# Mutating a helical minibinder against a pentapeptide repeat-containing protein

The starting design is a 70-residue minibinder whose three helices lie against the strands and loops of its target, a pentapeptide repeat-containing protein.

Target sequence: MANRLNAMVTYPRLTVYSEENFLGRSAIFRGNLGIRNLDTRLGGIESLKFFSTSSNATLVLFTRTNFRGNFRVFRGNTNIRDLDDIIGGNDAESLISTNVRLSLEEIRAIRDSGSLPSGYRLL

Starting design: VTKEEIEEFKRLLSKEEREEFWKRYDEAFIRLAREVAGSESDKEAHARFDAMYKKMLEEALAKKKEELEQ

Computed backbone of the complex, before any changes:
């Protein structure tokens, strides 16, 4: 009970969808986490909704799996209707969803190591 | 919301009209998300988001169809 109550109120709330425009199958993830491969969940994640009560919440989309490649950063509440072509013609292949502000320096460190910060769920 | 509704939305509304819809949708999403924050199960919140989306899309389509008939 306590763990499920924590998960229900723990931010960010990341809702992912198997089709563009928030259609298809969906799943909800909460808290600080990374998804290693957007192509393997729900048969491929194509849209998402990202919500938090904190304006410092950070969503990072990467052009390669395992937090590699180029990246694009969103701060605060964000809806993405189509994860294809988020950076110069490249699809998002992995992401970080976190309730704290990640600086560009911190994000580059994650990309260079391929490792999430301590306390993040690896999905 | 169904794929058929989205296809009709794309066919009937211009790119500019669709972008205005999504701006209004984003604003409504934030308001509802704040309203349900911490107070409803994820299942209940998800249902309310789906209902809002469907209502907003149906209203946009109905308005556009009325304009086209005039």
């Amino acid at each position: 009970m306590a763990n499920r109550l924590n998960a229900m109120v723990t931010y960010p709330r990341l809702t992912v969808y198997s089709e563009e425009n928030f259609l298809g199958r969906s799943a909800i993830f909460r808290g600080n986490l990374g998804i290693r491969n957007l192509d393997t969940r729900l048969g491929g994640i194509e849209s998402l909704k990202f919500f938090s009560t904190s304006s410092n919440a950070t969503l990072v989309l990467f052009t390669r799996t395992n937090f590699r490649g180029n990246f694009r950063v969103f701060r605060g509440n964000t809806n993405i209707r189509d994860l294809d072509d988020i950076i110069g013609g490249n699809d998002a292949e992995s992401l970080i969803s976190t309730n704290v502000r990640l600086s560009l320096e911190e994000i580059r460190a994650i990309r260079d190591s391929g490792s999430l910060p301590s306390g993040y769920r690896l999905l | 919301v169904t794929k058929e509704e989205i296809e009709e939305f794309k066919r009937l509304l211009s790119k500019e009209e669709r972008e205005e819809f999504w701006k209004r949708y984003d604003e409504a999403f934030i308001r509802l998300a704040r309203e349900v924050a911490g107070s409803e199960s994820d299942k209940e919140a998800h249902a309310r988001f789906d209902a809002m989306y469907k209502k907003m899309l149906e209203e946009a389509l109905a308005k556009k169809k009325e304009e086209l008939e005039q």

Helix 1 meets the target loop running from Glu19 to Leu23. Helix 2 stretches across target Phe22, Lys49, Phe51, Asn79 and Arg81, while helix 3 reaches target Ile28 and Arg30. All structures and binding effects described here come from computation, and none is an experimental observation.

## Round 1: K3V and H46Y

With K3V and H46Y, the binder greatly underperforms the starting design in silico. Val3, in helix 1, cannot keep lysine's salt bridge to target Glu19. In helix 3, Tyr46 trades histidine's hydrogen bond with target Ser26 for one with Thr15 and lies against target Ile28, Lys49 and Phe51. Binder Tyr25 also loses its hold on Lys49. Either mutation could be responsible, and neither is kept.

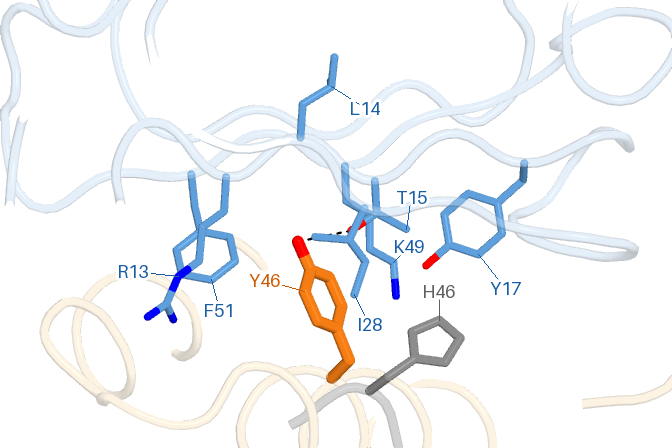
H46Y near target Thr15, Tyr17, Lys49 and Phe51, with the old side chain gray, the new one orange and target residues blue. Only one of the repeated predictions is pictured each time, with dashes for its possible hydrogen bonds; some don't hold up in repeat predictions, and the text doesn't count them.

## Round 2: D42N

D42N is predicted to be very damaging and is dropped. Asp42, in helix 3, rests on target Ile28 and forms a salt bridge with target Arg30. Asparagine is similar in size but neutral, which suggests that the charge matters, although the variant cannot be placed reliably on the target.

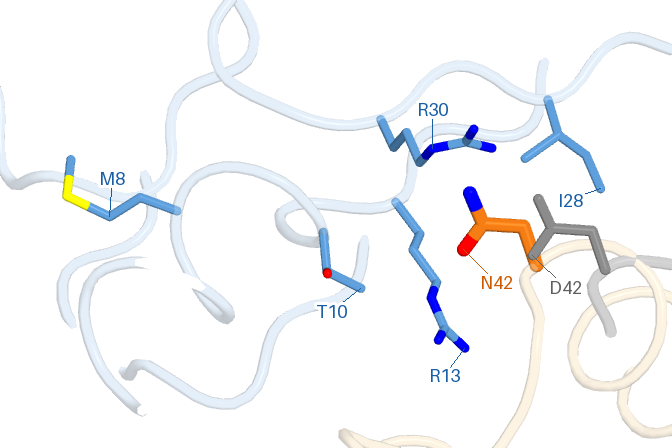
D42N beside target Arg13, Ile28 and Arg30.

## Round 3: A33L

A33L ranks far worse, so the starting design stands. Ala33 in helix 2 sits against target Phe51. The leucine variant has no dependable modelled position, but a plausible reading is that the helix lies too close to this ring to admit a larger side chain.

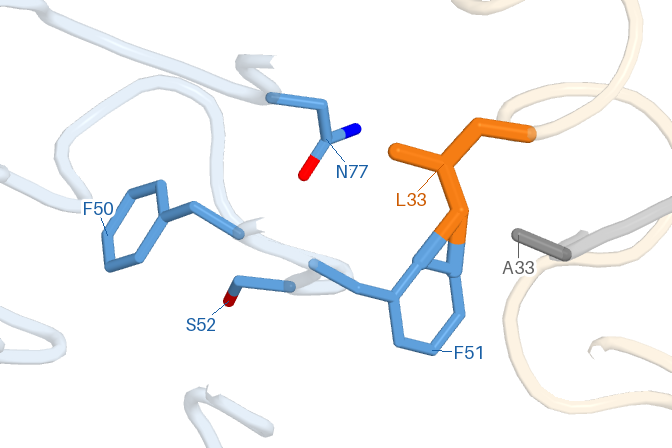
A33L with target Phe51 and Asn77.

## Round 4: K3R

Predicted binding is improved by K3R, which enters the working design. Arg3 forms a salt bridge with target Glu19, just as lysine does. Its broad guanidinium group may pair more favorably with the carboxylate, but the contacts alone do not explain the gain.

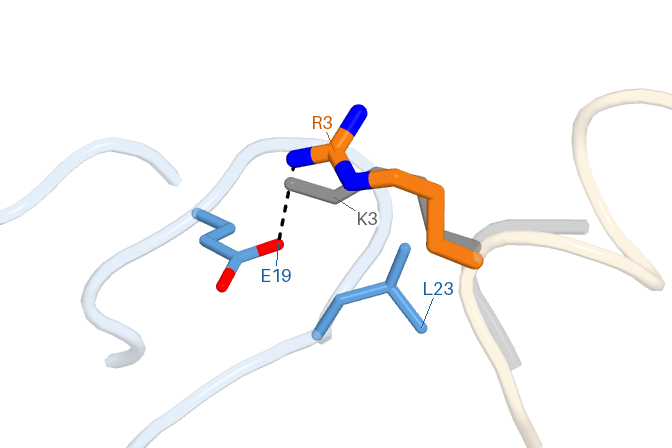
K3R next to target Glu19 and Leu23.

## Round 5: S41G

S41G sharply reduces predicted binding and is discarded. Neither residue at this binder loop position makes lasting contact with the target. Elsewhere, binder Gly38 loses its backbone hydrogen bond to target Tyr11, and binder His46 and Phe49 leave target Ile28 and Arg13, respectively. Glycine's flexibility may loosen the loop that positions helix 3.

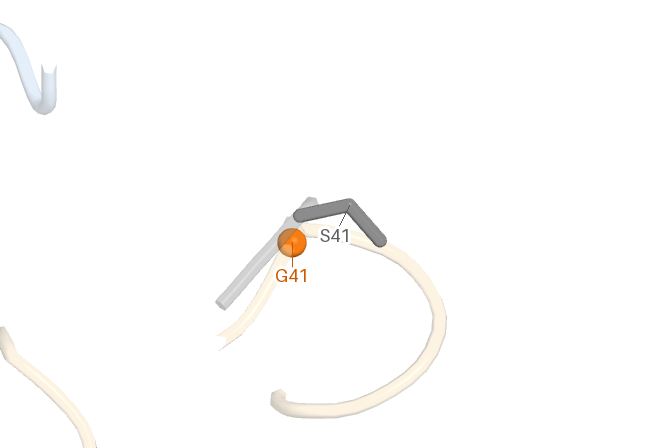
S41G, with no target residue near enough to draw.

## Round 6: R3A

R3A ranks far worse than the working design, so Arg3 stays. Alanine has neither the reach nor the charge to pair with target Glu19, and the variant's placement becomes uncertain. This suggests that the salt bridge helps anchor helix 1.

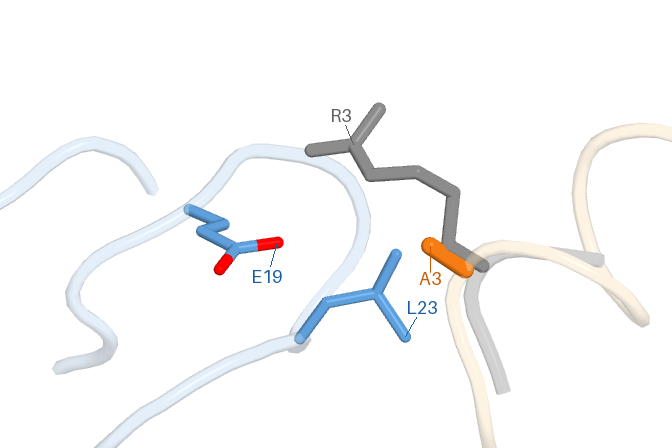
R3A alongside target Glu19 and Leu23.

## Round 7: F29Y

F29Y is predicted to be advantageous and is carried forward. Phe29, in helix 2, lies against target Lys49, Phe51 and Asn79. Tyrosine gives up the Phe51 contact, keeps the others and adds a hydrogen bond to target Arg13, while binder Trp22 gains contact with target Asn21. The benefit probably comes from offering a hydroxyl to a polar neighbor while retaining the ring.

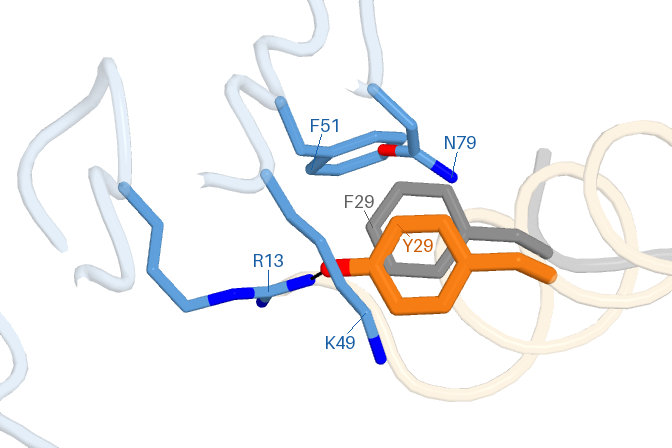
F29Y among target Arg13, Lys49, Phe51 and Asn79.

## Round 8: R34K

R34K leaves predicted binding essentially unchanged, and the working design keeps arginine. At this helix 2 position, both residues lean on target Phe51, presumably through the flexible hydrocarbon stem they have in common.

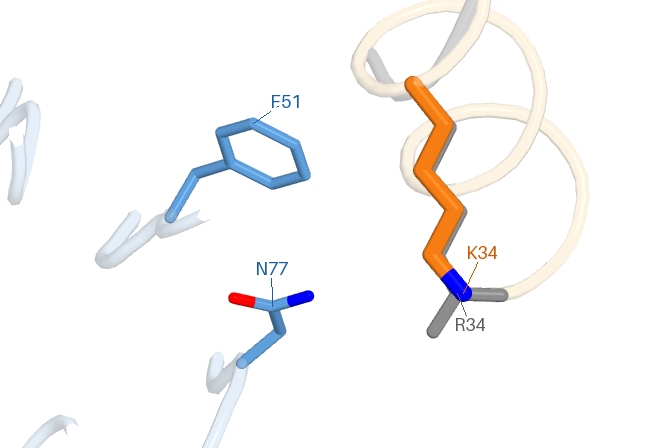
R34K near target Phe51 and Asn77.

## Round 9: E19M

E19M is predicted to be tolerated, ranking about level, and is not adopted. The binder's own Glu19, in helix 2, forms a salt bridge with target Arg81, whereas methionine finds no consistent partner. This ion pair appears dispensable: seeing a salt bridge in a model does not establish its importance.

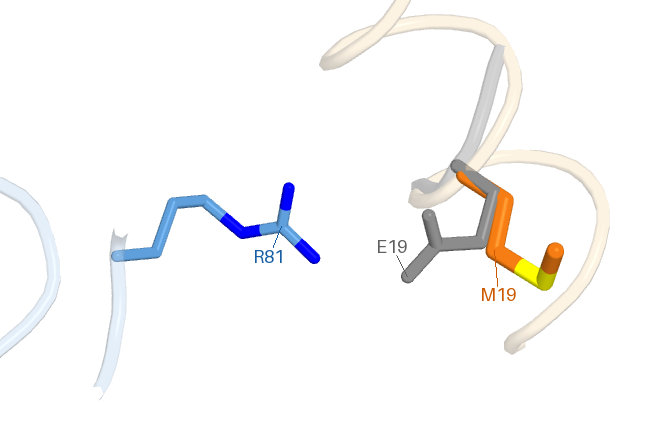
E19M with target Arg81.

## Round 10: R3H and A33V

Together, R3H and A33V underperform badly in silico, and both are dropped. No trustworthy arrangement of the complex emerges. Histidine is shorter than arginine and mostly neutral, making it a poor partner for target Glu19, while valine may crowd target Phe51. Both ideas fit rounds 3 and 6, but the effects cannot be separated here.

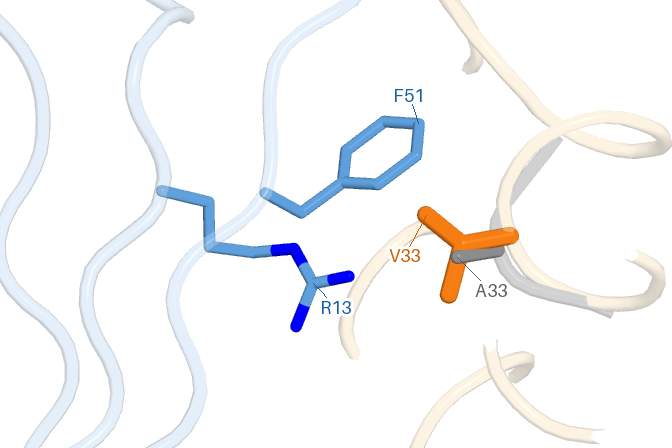
A33V beside target Arg13 and Phe51.

## Round 11: E19K and Y29F

The combination of E19K and Y29F ranks far worse and is set aside. Binder Lys19 loses the bridge to target Arg81 and has no stable contact. Phe29 regains target Phe51 but forfeits the hydrogen bond to target Arg13, which now pairs with binder Asp42. Reversing round 7 probably contributes, and lysine may add a repulsion from Arg81 that neutral methionine avoids.

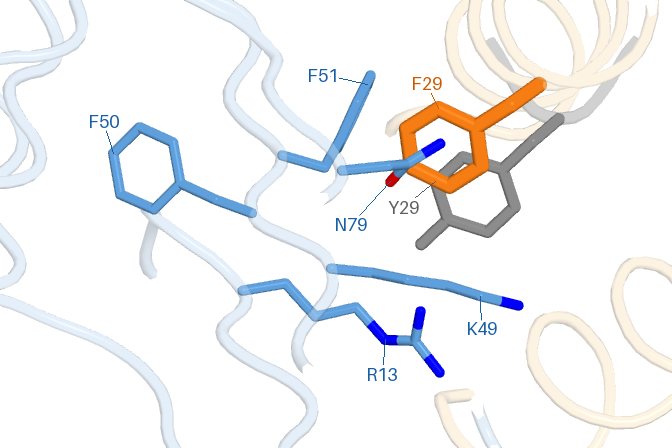
Y29F amid target Arg13, Lys49, Phe51 and Asn79.

## Round 12: D26E and R34M

Predicted binding is greatly reduced with D26E and R34M, so neither is retained. Asp26, in helix 2, hydrogen-bonds to target Asn79, but the longer glutamate only grazes target Asn77, Thr78 and Asn79. Binder Tyr29 also loses its bond to target Arg13. Since Met34 still contacts target Phe51, the disrupted hydrogen bonds are the likelier explanation, though neither mutation is tested alone.

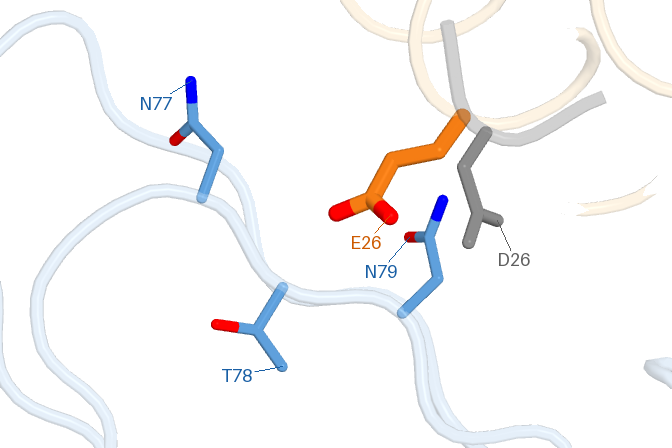
D26E next to target Asn77, Thr78 and Asn79.

## Round 13: D42K

D42K is predicted to be severely damaging, and Asp42 remains. The mutation puts a positive charge where aspartate pairs with target Arg30. The new contacts cannot be modelled with confidence, but this result and D42N both point to a need for negative charge.

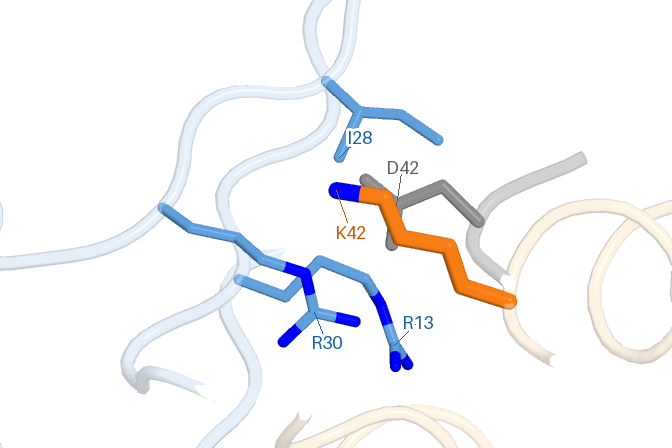
The D42K variant laid onto the earlier design's pose, with target Arg13, Ile28 and Arg30.

## Round 14: R34I

R34I underperforms in silico by a wide margin and is not kept. Isoleucine fails to hold arginine's contact with target Phe51, and the binder shifts. Binder Val1 and Trp22 leave target Leu23 and Asn21, respectively, and target Arg81 switches from binder Glu19 to Asp26. A short, branched side chain may be unable to reach Phe51 as arginine, lysine and methionine do.

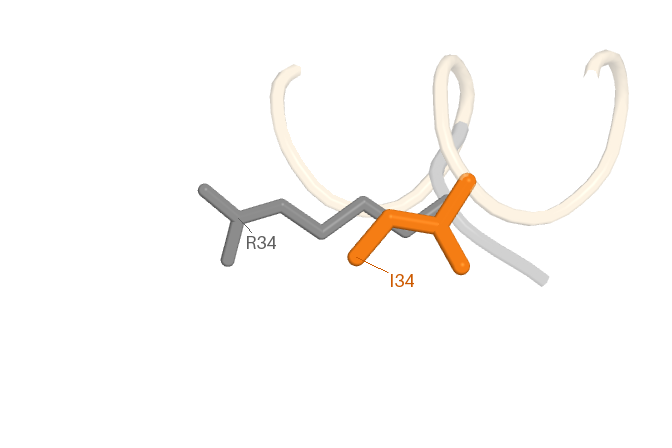
R34I, with the old binder laid onto the new pose and no target residue close enough to draw.

## Round 15: I6M and S39K

A variant carrying I6M and S39K outperforms the working design in silico and replaces it. In helix 1, Ile6 contacts only target Leu23 at this stage, whereas Met6 also reaches target Asn21. In the binder's loop, Ser39 has no regular partner and Lys39 merely brushes target Met8. Binder His46 and Tyr53 lose their packing against target Ile28 and Phe22, respectively. Methionine's reach may help, but the gain belongs to the pair.

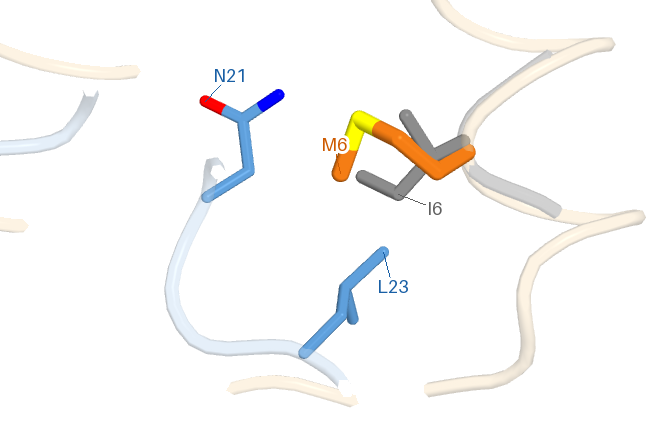
I6M alongside target Asn21 and Leu23.

## Round 16: M6L and Y29L

M6L with Y29L ranks far worse, leaving the working design as it is. Leucine at position 6 may span target Asn21 and Leu23 less well than methionine, and at position 29 it lacks both the ring and the hydroxyl for bonding to target Arg13. The modelled complex is too uncertain to show which change matters more.

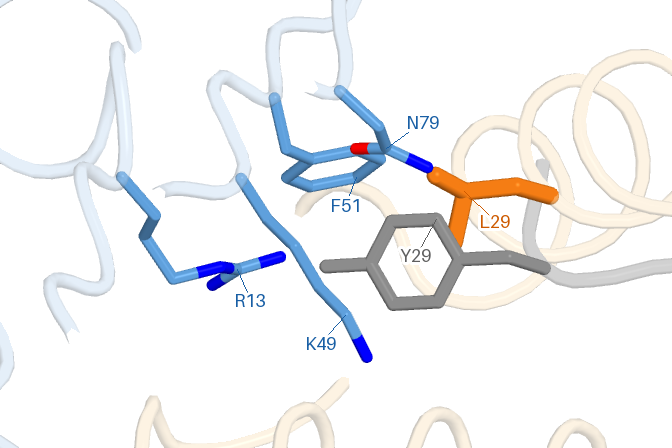
Y29L with target Arg13, Lys49, Phe51 and Asn79.

## What this target wants from a binder

The best design overall comes from round 15. It carries K3R, I6M, F29Y and S39K, has a confidently predicted interface and ranks far better than the start.

Final design: VTREEMEEFKRLLSKEEREEFWKRYDEAYIRLAREVAGKESDKEAHARFDAMYKKMLEEALAKKKEELEQ

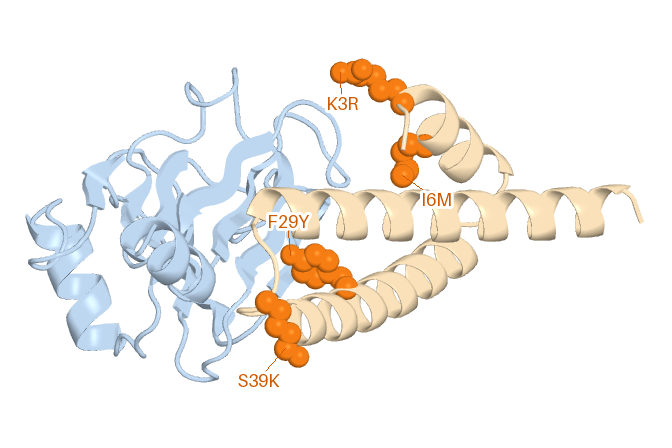
The whole final complex, with the target pale blue, the binder pale orange and side chains that differ from the start as orange spheres.

The predictions favor charged anchors on helices 1 and 3: a long positive side chain at binder position 3, preferably arginine, for target Glu19, and aspartate at 42 for target Arg30. On helix 2, they favor tyrosine at 29, which combines aromatic packing with a hydrogen bond to target Arg13. Target Phe51 seems best served by a small alanine at 33 and a long, flexible arginine or lysine at 34. Binder Ser41 is worth keeping, possibly for loop shape.

Support for binder Met6, Asp26, Lys39 and His46 is less direct, since it comes from paired mutations. Binder Trp22 and Tyr25 cover target Phe22 but are untested, while binder Glu19 can give way to methionine.

The models argue against removing or reversing the anchor charges, adding bulk at 33, placing isoleucine at 34 or introducing glycine at 41.